The starting design was an antibody Fv modelled against diadenosine tetraphosphate hydrolase from Bacillaceae, with its heavy chain making nearly all the contacts. The structures were computed, and every binding outcome is a prediction from the modelled interface, not a measurement.

Target sequence: MDCLICAKHFQNNNILYQDDYWVLTHGPVQSQLLGYLYLEPKRHVENWTEFTDEELRELGPLIKKVETAIQSLIPIERLYSVTISEAVRHIHLHLIPRFEGLNVKGLALIEQATQQKSQSKELSEKDYELFIKKLKEQL

Starting Fv: VH: EVKLVESGGGLVKPGGSLKLSCAASGFLFKYYWMSWVRQSPEKRLEWVAEVDEDGSLKYYPDTVTGRFTISRDNAKNILYLEMSSLRSEDTAMYYCTRANYDYDYPKRLDYWGQGTLVTVSA VL: DILLTQSPASLSASVGETVTITCRASENISDFLAWYQQKQGKSPQLLVYNADNLAEGVPSRFSGSGSDTQFSLKINTLQPEDFGTYYCQHSSSTSITFGGGTKLEIK

Co-folded model of the target and the binder:
């Protein structure tokens, strides 16, 4: 069975950042959350025990770099890091920003974001494109 | 306001070709998967093509593989379906659909156009 | 391939009644099922996704339920605008499948 994440990595499209082991891509736009991103290993890994030590040593510094970049562009209180990989088993981290002033947070925000539940108007195309452009420049 | 407007349908002889277009507006077109779904005269729905955000990943059912090609122009916000070697069973209303995709949840088709009719008849 | 079997194929009901339409999957599809409504002469419209989430703007008289292989769409207190055809849909990472439809007619 083809892995969607491997296929997208092979096509080398929509990548915000990559290094020797990791790829950062945009998250689902339907969630309407600027800064919701996927962090994915380049290698097809389905369980944490399958990572090499080299891959794992790069992960922490990369998450810090991503949070720093997002914070430079929008005021967030936290960046949640969640690993849920069921339909596409290639492991991936959901990096979900919690903005200051949001009514929803914690587990409720994670559920809303990952199920792509939106109760608000679409983000403007201009604002979204500008954010993505600036984020890539910071990485 | 999300809008999807199909065009390019018509009457075609078996073996012929046709190119459908779908003009999209009111949403972040280049960040959505897009699909074509057809509805037969018997009202059965059949998915016939999908394409990812930038056009690099394309998927088709066996019924149309090798005959249909989906593509998109993200600069113009237009989705296309090129159809060749058309058969009478390809007669249907063709809908342009917006698909949302997530690694953990399957696609849902949250907006549909009005459709464009393709009739394949000798 | 996943087969979706809807029942009943058609159903007659009166305004104000409550009806339930079912969709059976040929294998376990978790909660990966959507429902669409097609009113006569119109294109389909998304009603429910992920088995039980109402799409934006859908009235609360609609509800979805089920998981794995058996799914239901319930319409409470039918309104005149609810008559039409209902389809269930599943997708994998590379394909999309629809049920055969259930036609809901006014009695």
């Amino acid at each position: 069975m083809d892995c969607l994440i491997c296929a997208k990595h092979f096509q080398n499209n929509n990548i915000l950042y990559q290094d020797d082991y990791w790829v950062l891509t945009h998250g689902p736009v339907q969630s309407q959350l600027l800064g919701y991103l996927y962090l994915e290993p380049k290698r097809h890994v389905e369980n944490w025990t399958e990572f090499t030590d080299e891959e794992l040593r790069e992960l922490g510094p990369l998450i810090k770099k991503v949070e720093t970049a997002i914070q430079s562009l929008i005021p967030i209180e936290r960046l949640y890091s969640v690993t849920i990989s069921e339909a596409v088993r290639h492991i991936h981290l959901h990096l979900i920003p919690r903005f200051e002033g949001l009514n929803v947070k914690g587990l409720a925000l994670i559920e809303q974001a990952t199920q792509q539940k939106s109760q608000s108007k679409e983000l403007s195309e201009k604002d979204y494109e500008l954010f993505i452009k600036k984020l890539k420049e910071q990485l | 306001e999300v809008k999807l407007v199909e065009s390019g349908g018509g009457l075609v002889k078996p073996g012929g070709s046709l190119k459908l277009s779908c003009a999209a507006s009111g949403f972040l077109f280049k960040y959505y998967w897009m699909s074509w779904v057809r509805q037969s005269p018997e009202k059965r729905l059949e998915w016939v093509a999908e394409v990812d955000e930038d056009g690099s990943l394309k998927y088709y059912p066996d019924t149309v593989t090798g005959r249909f090609t989906i593509s998109r122009d993200n600069a113009k916000n237009i989705l296309y379906l090129e159809m060749s070697s058309l058969r009478s069973e390809d007669t249907a209303m063709y809908y342009c659909t917006r698909a949302n995709y997530d690694y953990d949840y399957p696609k849902r088709l949250d907006y549909w156009g009005q459709g464009t009719l393709v009739t394949v008849s000798a | 391939d996943i087969l979706l079997t809807q029942s009943p194929a058609s159903l007659s009901a009166s305004v104000g009644e409550t009806v339930t339409i079912t969709c059976r999957a040929s294998e376990n599809i978790s909660d990966f099922l959507a429902w669409y409504q097609q009113k006569q002469g119109k294109s389909p419209q998304l009603l429910v996704y992920n088995a039980d989430n109402l799409a934006e703007g859908v009235p609360s008289r609609f509800s979805g339920s089920g998981s794995d292989t058996q799914f239901s769409l319930k319409i409470n207190t039918l309104q005149p605008e609810d008559f039409g055809t209902y389809y269930c849909q599943h997708s994998s990472s590379t394909s999309i499948t629809f049920g055969g439809g259930t036609k809901l007619e006014i009695k």

Residues are numbered sequentially along each chain, not by an antibody scheme. Heavy CDR-H3 reached the target's strands at Tyr38, Glu40 and His94, along with nearby loops. CDR-H1 lay against target Val29, Glu125 and Glu129, while CDR-H2 met the target helix carrying Lys8. Each variant was made from the parent sequence, meaning the best design so far.

## Heavy Y31F

Heavy Y31F left computed binding about the same. In CDR-H1, the tyrosine had rested against target His26, Val29 and Tyr128 and hydrogen-bonded to Glu129. Phenylalanine, which lacks the hydroxyl, lost that bond and touched target Val29, Glu125 and Tyr128. The bond therefore seemed dispensable, though the substitution was not kept.

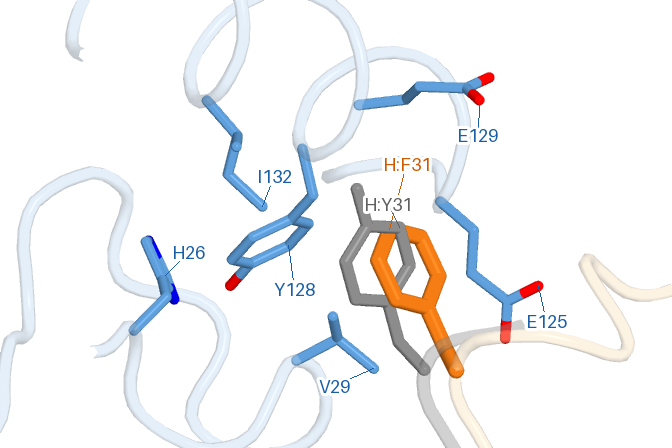
Heavy Y31F, with the old side chain in gray, the new in orange, and target residues including Val29, Tyr128 and Glu129 in blue. In every panel, a dashed line is a polar contact in that particular model; a bond that most other predictions lack is treated as absent in the text.

## Heavy Y31A and Y105F

Together, heavy Y31A and Y105F scored about level with the parent sequence. Alanine kept the contact with target Val29 and made a hydrogen bond from its backbone to target Gln30. In CDR-H3, phenylalanine still lay against target Thr114 and Gln115 but no longer hydrogen-bonded to the latter. Removing a ring and a hydroxyl apparently cost little overall.

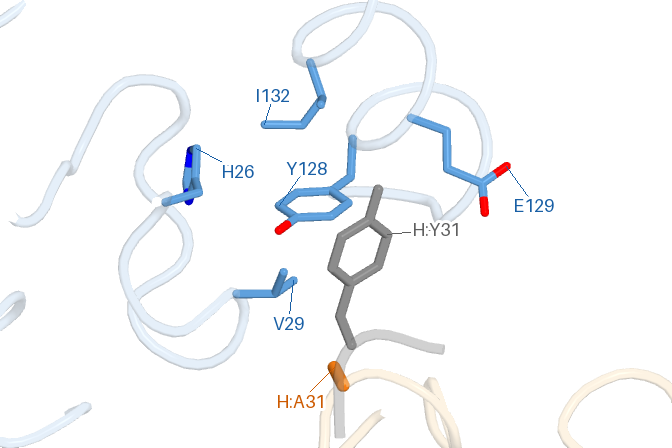
Heavy Y31A near target His26, Val29 and Tyr128.

## Heavy K30R

The predicted effect of heavy K30R was neutral. Lysine and arginine both formed a salt bridge from CDR-H1 to target Glu129, suggesting that either positive side chain suited this acidic patch.

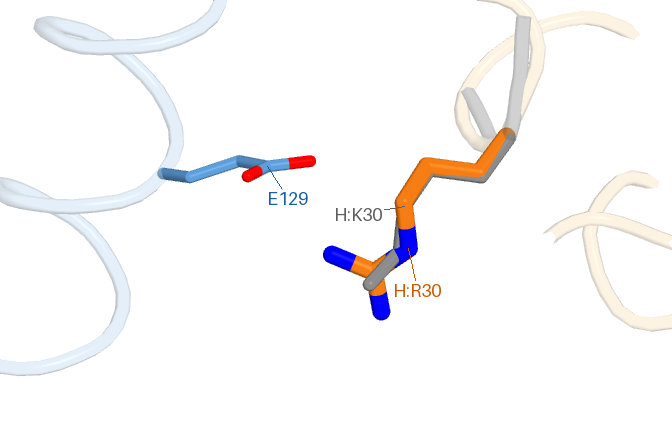
Heavy K30R beside target Glu129.

## Heavy R108G and light F32Y

With heavy R108G and light F32Y, computed binding went down. The CDR-H3 arginine had hydrogen-bonded to the backbone of target Gln116, whereas glycine made no lasting contact. The CDR-L1 tyrosine stayed against target Ala87 and added a bond to its backbone. Losing arginine, or loosening the loop with glycine, may have outweighed that gain, but neither substitution was tested alone.

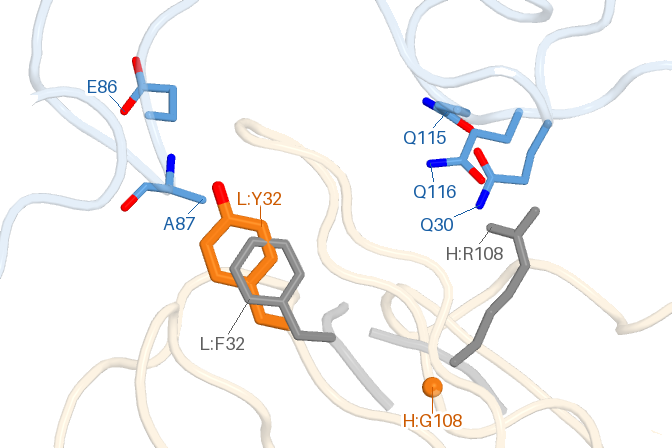
Light F32Y and heavy R108G with target Ala87, Gln115 and Gln116.

## Heavy Y31F and D102E

Pairing heavy Y31F with D102E made little difference to computed binding. Phenylalanine again touched target Val29 and Tyr128. In CDR-H3, aspartate had hydrogen-bonded to target Tyr38, while the longer glutamate only grazed target Gln116. The contacts do not explain why that loss was tolerated.

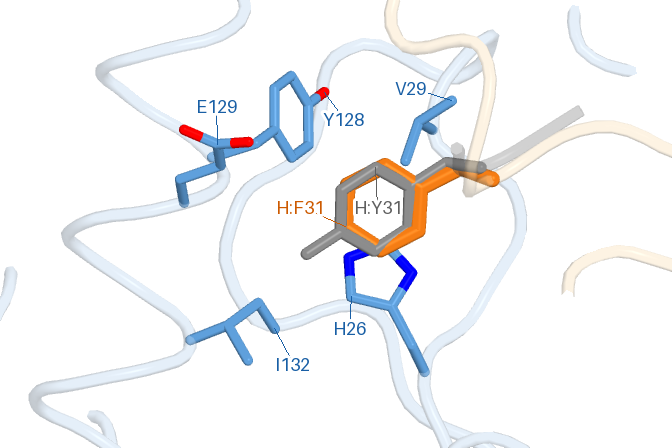
Heavy Y31F near target Val29, Tyr128 and Glu129.

## Heavy Y31N

Heavy Y31N was computed to be unfavorable. Asparagine gave up the tyrosine's packing against target Val29 and Tyr128 and merely brushed Glu125 and Glu129. Since the smaller alanine had been tolerated in a pair, size alone seemed an unlikely cause. Contact with target Val29, which alanine and phenylalanine both preserved, may have mattered more.

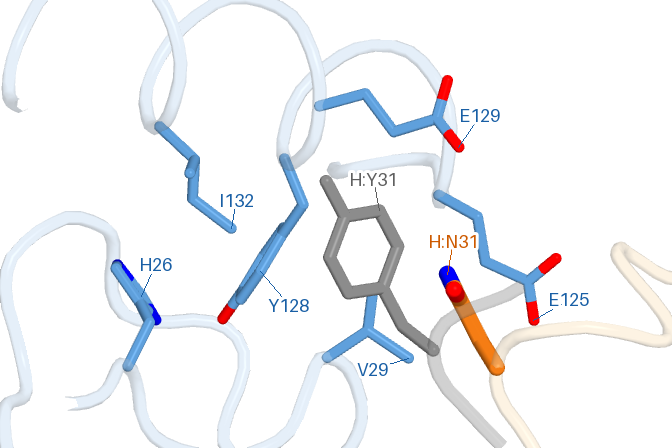
Heavy Y31N with target Val29, Glu125 and Glu129.

## Heavy K30V and R98Y

The modelled interface deteriorated with heavy K30V and R98Y. Lysine had formed a salt bridge with target Glu129, and arginine, at the base of CDR-H3, another with target Glu122. Valine scarcely reached target Glu125, and tyrosine found no stable partner. Removing positive charges opposite an acidic surface was the likely cost, though each substitution's share is unknown.

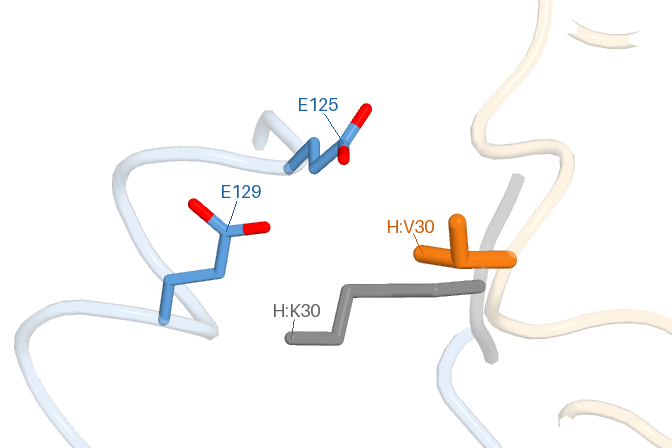
Heavy K30V near target Glu125 and Glu129.

## Heavy Y31E and L57I

Computed binding held steady with heavy Y31E and L57I. Despite the acidic neighborhood, glutamate stayed against target Val29 and hydrogen-bonded to Tyr128, fitting the idea that the valine contact was useful. In CDR-H2, isoleucine retained target Ala7 and Lys8 and exchanged Gln11 for Leu4, a small shift along the same helix.

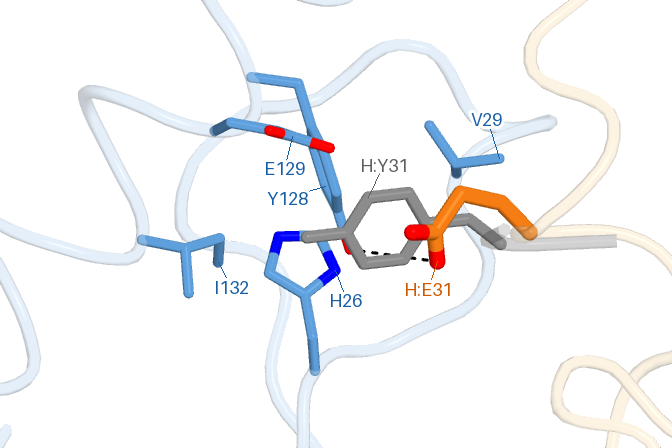
Heavy Y31E beside target Val29 and Tyr128.

## Heavy D104L

Heavy D104L scored below the parent sequence. This CDR-H3 aspartate had hydrogen-bonded to target His92, His94 and the backbone of Glu86. Leucine touched target Ile84 and Thr114 and made a main-chain bond with Ala87, but its side chain cannot accept hydrogen bonds. The histidines appeared to need a polar partner more than added hydrophobic bulk.

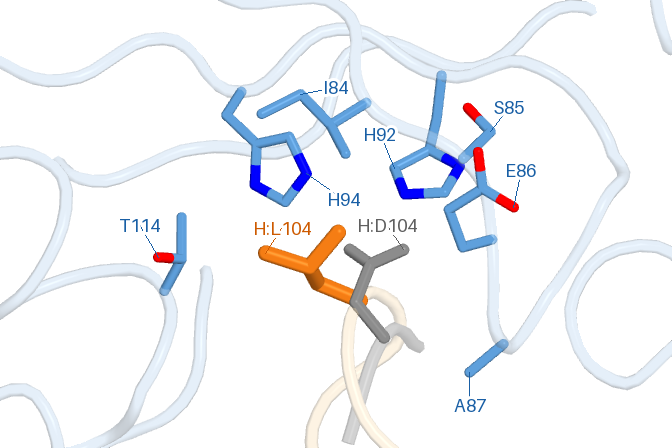
Heavy D104L among target Ile84, His92 and His94.

## Heavy N100Q

Heavy N100Q had no appreciable predicted effect. Lengthening this CDR-H3 amide by a carbon preserved contact with target Gln30 but removed the hydrogen bond to target Gln116, which seemingly contributed little. The starting design remained the parent sequence.

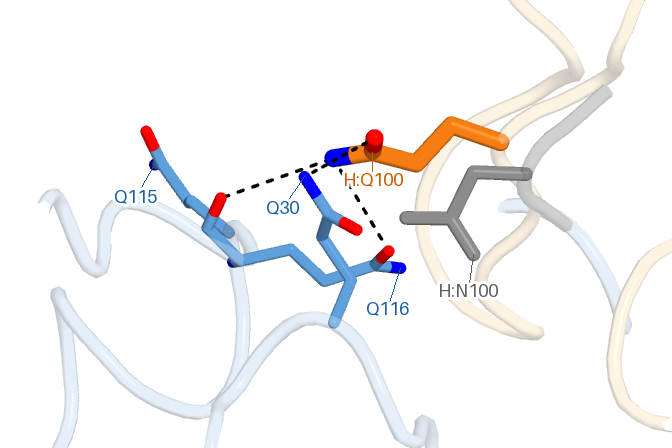
Heavy N100Q with target Gln30, Gln115 and Gln116.

## Heavy Y31H and Y103R

Computed binding went up with heavy Y31H and Y103R, and both were carried forward. In CDR-H3, arginine replaced the tyrosine's hydrogen bond to target Glu40 with a salt bridge, while still lying against target Ile5, Tyr38 and His92. Its long stem and charged tip plausibly suited a site offering both packing and a carboxylate.

Histidine kept target Val29 and Tyr128 and bonded through its backbone to Gln30, and heavy Lys30 gained a salt bridge to target Glu125. This variant alone could not divide the credit.

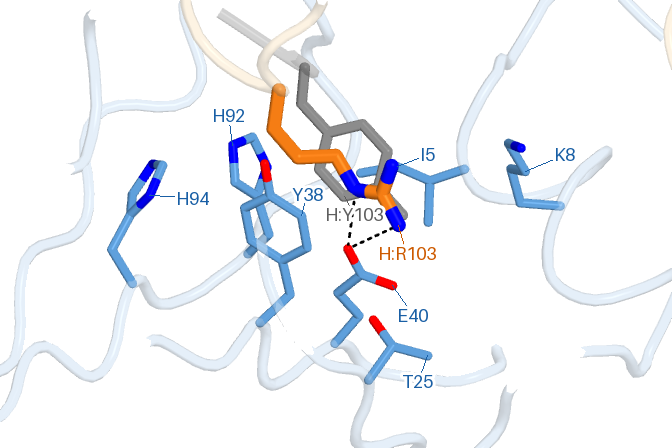
Heavy Y103R among target Ile5, Tyr38, Glu40 and His92.

## Heavy L28R

Heavy L28R scored far below the new parent sequence. The CDR-H1 leucine had rested against target Glu125, but arginine only skimmed target Ser124 and Glu125 and formed no salt bridge. Elsewhere, heavy His31 lost target Tyr128, and light Asn53 lost its bond to target Gln115. A nearby opposite charge did not guarantee pairing, although these changes hardly account for so large a drop.

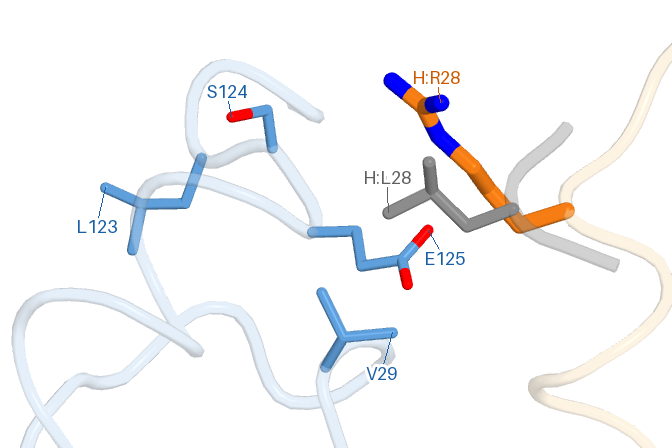
Heavy L28R near target Ser124 and Glu125.

## Heavy D104E

The modelled interface improved with heavy D104E, which joined the parent sequence. Like aspartate, glutamate touched target Ile84 and hydrogen-bonded to His92, His94 and the backbone of Ser85, though the bond to the Glu86 backbone disappeared. The contacts show no obvious gain at this site, but the extra carbon may have let the carboxylate meet the histidines with less strain. Together with the leucine result, this suggested a preference for an acid.

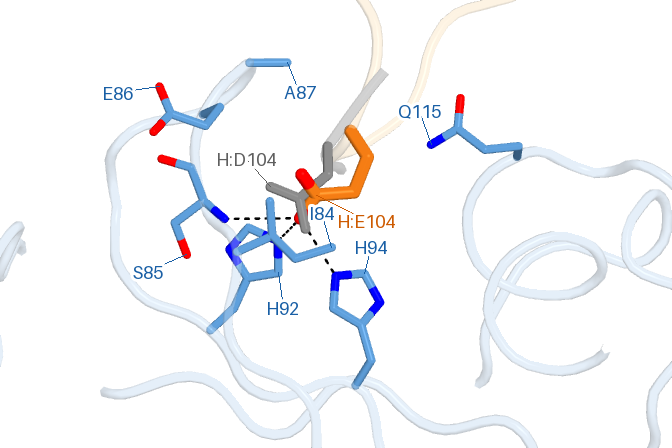
Heavy D104E among target Ile84, Ser85, His92 and His94.

## Heavy S56K

Heavy S56K was computed to be roughly neutral and was not retained. The CDR-H2 serine had hydrogen-bonded to target Gln11, whereas lysine simply leaned against it, its charge finding no acidic partner on the target.

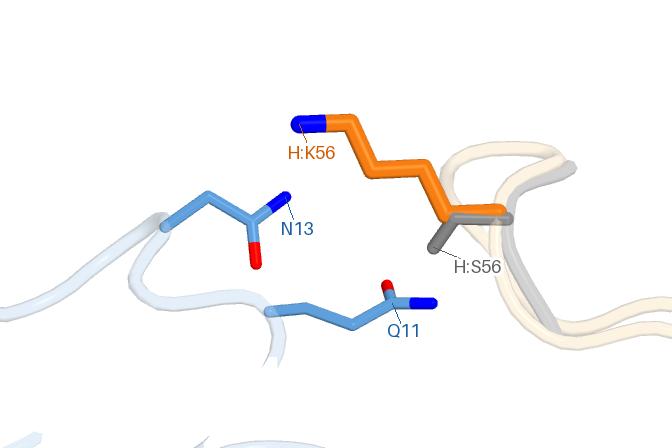
Heavy S56K beside target Gln11 and Asn13.

## Heavy H31Y

Restoring the original tyrosine through heavy H31Y had a negative predicted effect. Tyrosine touched target Val29 and Glu125 but lacked the histidine's hydrogen bonds to target Gln30 and Glu125. This reversal isolated heavy position 31 and showed that histidine was favored in the current background, possibly for those bonds. Histidine stayed.

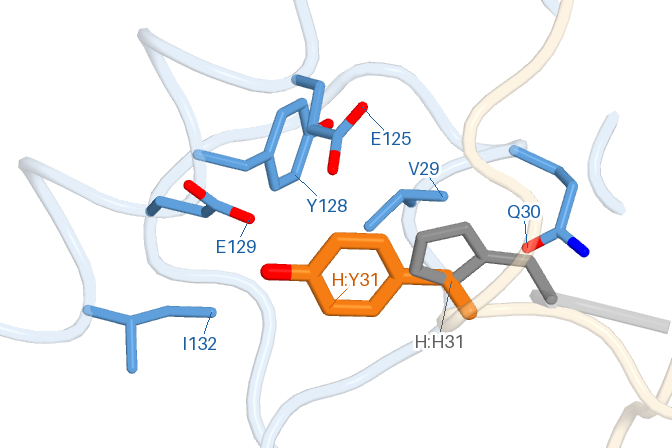
Heavy H31Y with target Val29, Gln30 and Glu125.

## Heavy D102Y and P106V

Combining heavy D102Y and P106V in CDR-H3 sent computed binding down. Tyrosine traded the aspartate's hydrogen bond to target Tyr38 for packing against Gln115 and Gln116, and valine lost the proline's faint contact with target Ala87. The same bond had been lost without an overall penalty in the D102E variant, so the bulky ring or the removal of proline's backbone constraint may have been responsible.

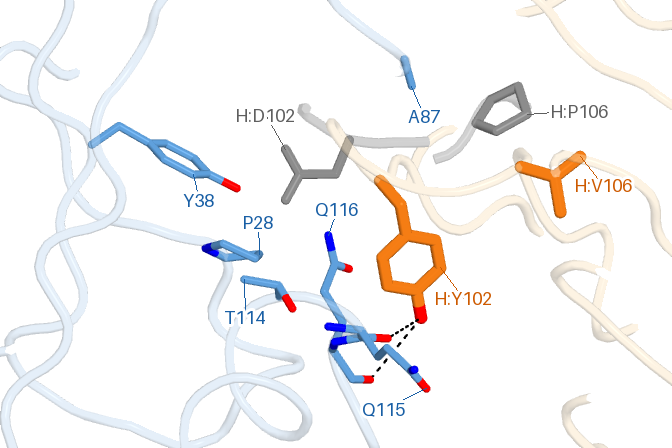
Heavy D102Y and P106V with target Tyr38, Ala87, Gln115 and Gln116.

## Heavy Y105F and light S93N

Heavy Y105F with light S93N scored above the parent sequence, and both were kept. Phenylalanine lay against target Gln115 and Gln116, just as tyrosine had. In CDR-L3, asparagine exchanged the serine's bond to the backbone of target Asp2 for broader contact with Asp2, Cys3 and Leu4, while light Ser92 gained a hydrogen bond to target Asp2. The new contacts were on the light chain, but neither substitution was isolated.

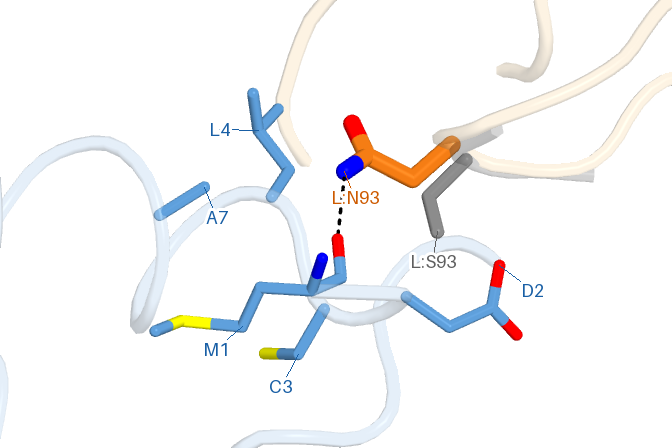
Light S93N beside target Asp2, Cys3 and Leu4.

## The resulting design

The best design carried heavy Y31H, Y103R, D104E and Y105F, plus light S93N. Its computed binding was far above that of the start, and its interface was predicted with confidence.

Final Fv: VH: EVKLVESGGGLVKPGGSLKLSCAASGFLFKHYWMSWVRQSPEKRLEWVAEVDEDGSLKYYPDTVTGRFTISRDNAKNILYLEMSSLRSEDTAMYYCTRANYDREFPKRLDYWGQGTLVTVSA VL: DILLTQSPASLSASVGETVTITCRASENISDFLAWYQQKQGKSPQLLVYNADNLAEGVPSRFSGSGSDTQFSLKINTLQPEDFGTYYCQHSSNTSITFGGGTKLEIK

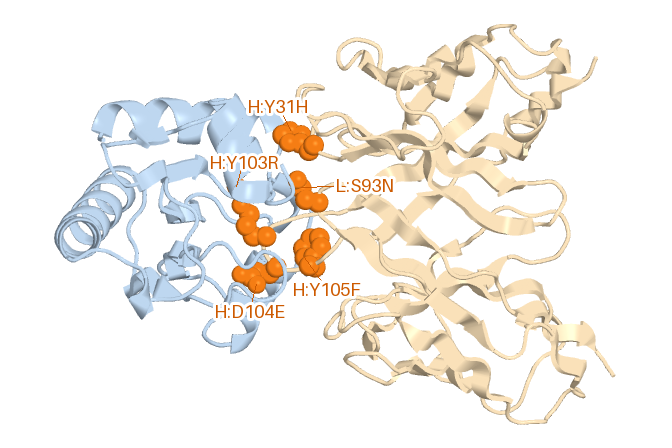
The final complex, with the target in pale blue, the binder in pale orange and side chains that differ from the start as orange spheres.

## What the predictions favor

At the center, the predictions favored a CDR-H3 with complementary side chains: arginine at heavy 103 facing target Glu40, and an acid, preferably glutamate, at heavy 104 facing target His92 and His94. In CDR-H1, they favored histidine at heavy 31, touching target Val29, and a positive residue at heavy 30 near target Glu125 and Glu129.

Around these, the best model paired heavy Asp52 and Glu53 with target Lys8 and set heavy Trp33 and Tyr101 against target Leu4, though none of these was varied. It also placed an aromatic ring at heavy 105 against target Gln115 and Gln116, and polar CDR-L3 residues around target Asp2.

The predictions argued most strongly against arginine in place of heavy Leu28, and also against leucine at heavy 104 or asparagine at heavy 31. On the less direct evidence of paired substitutions, they discouraged removing the positive charges at heavy 30, 98 and 108, or combining a bulky ring at heavy 102 with the loss of heavy Pro106.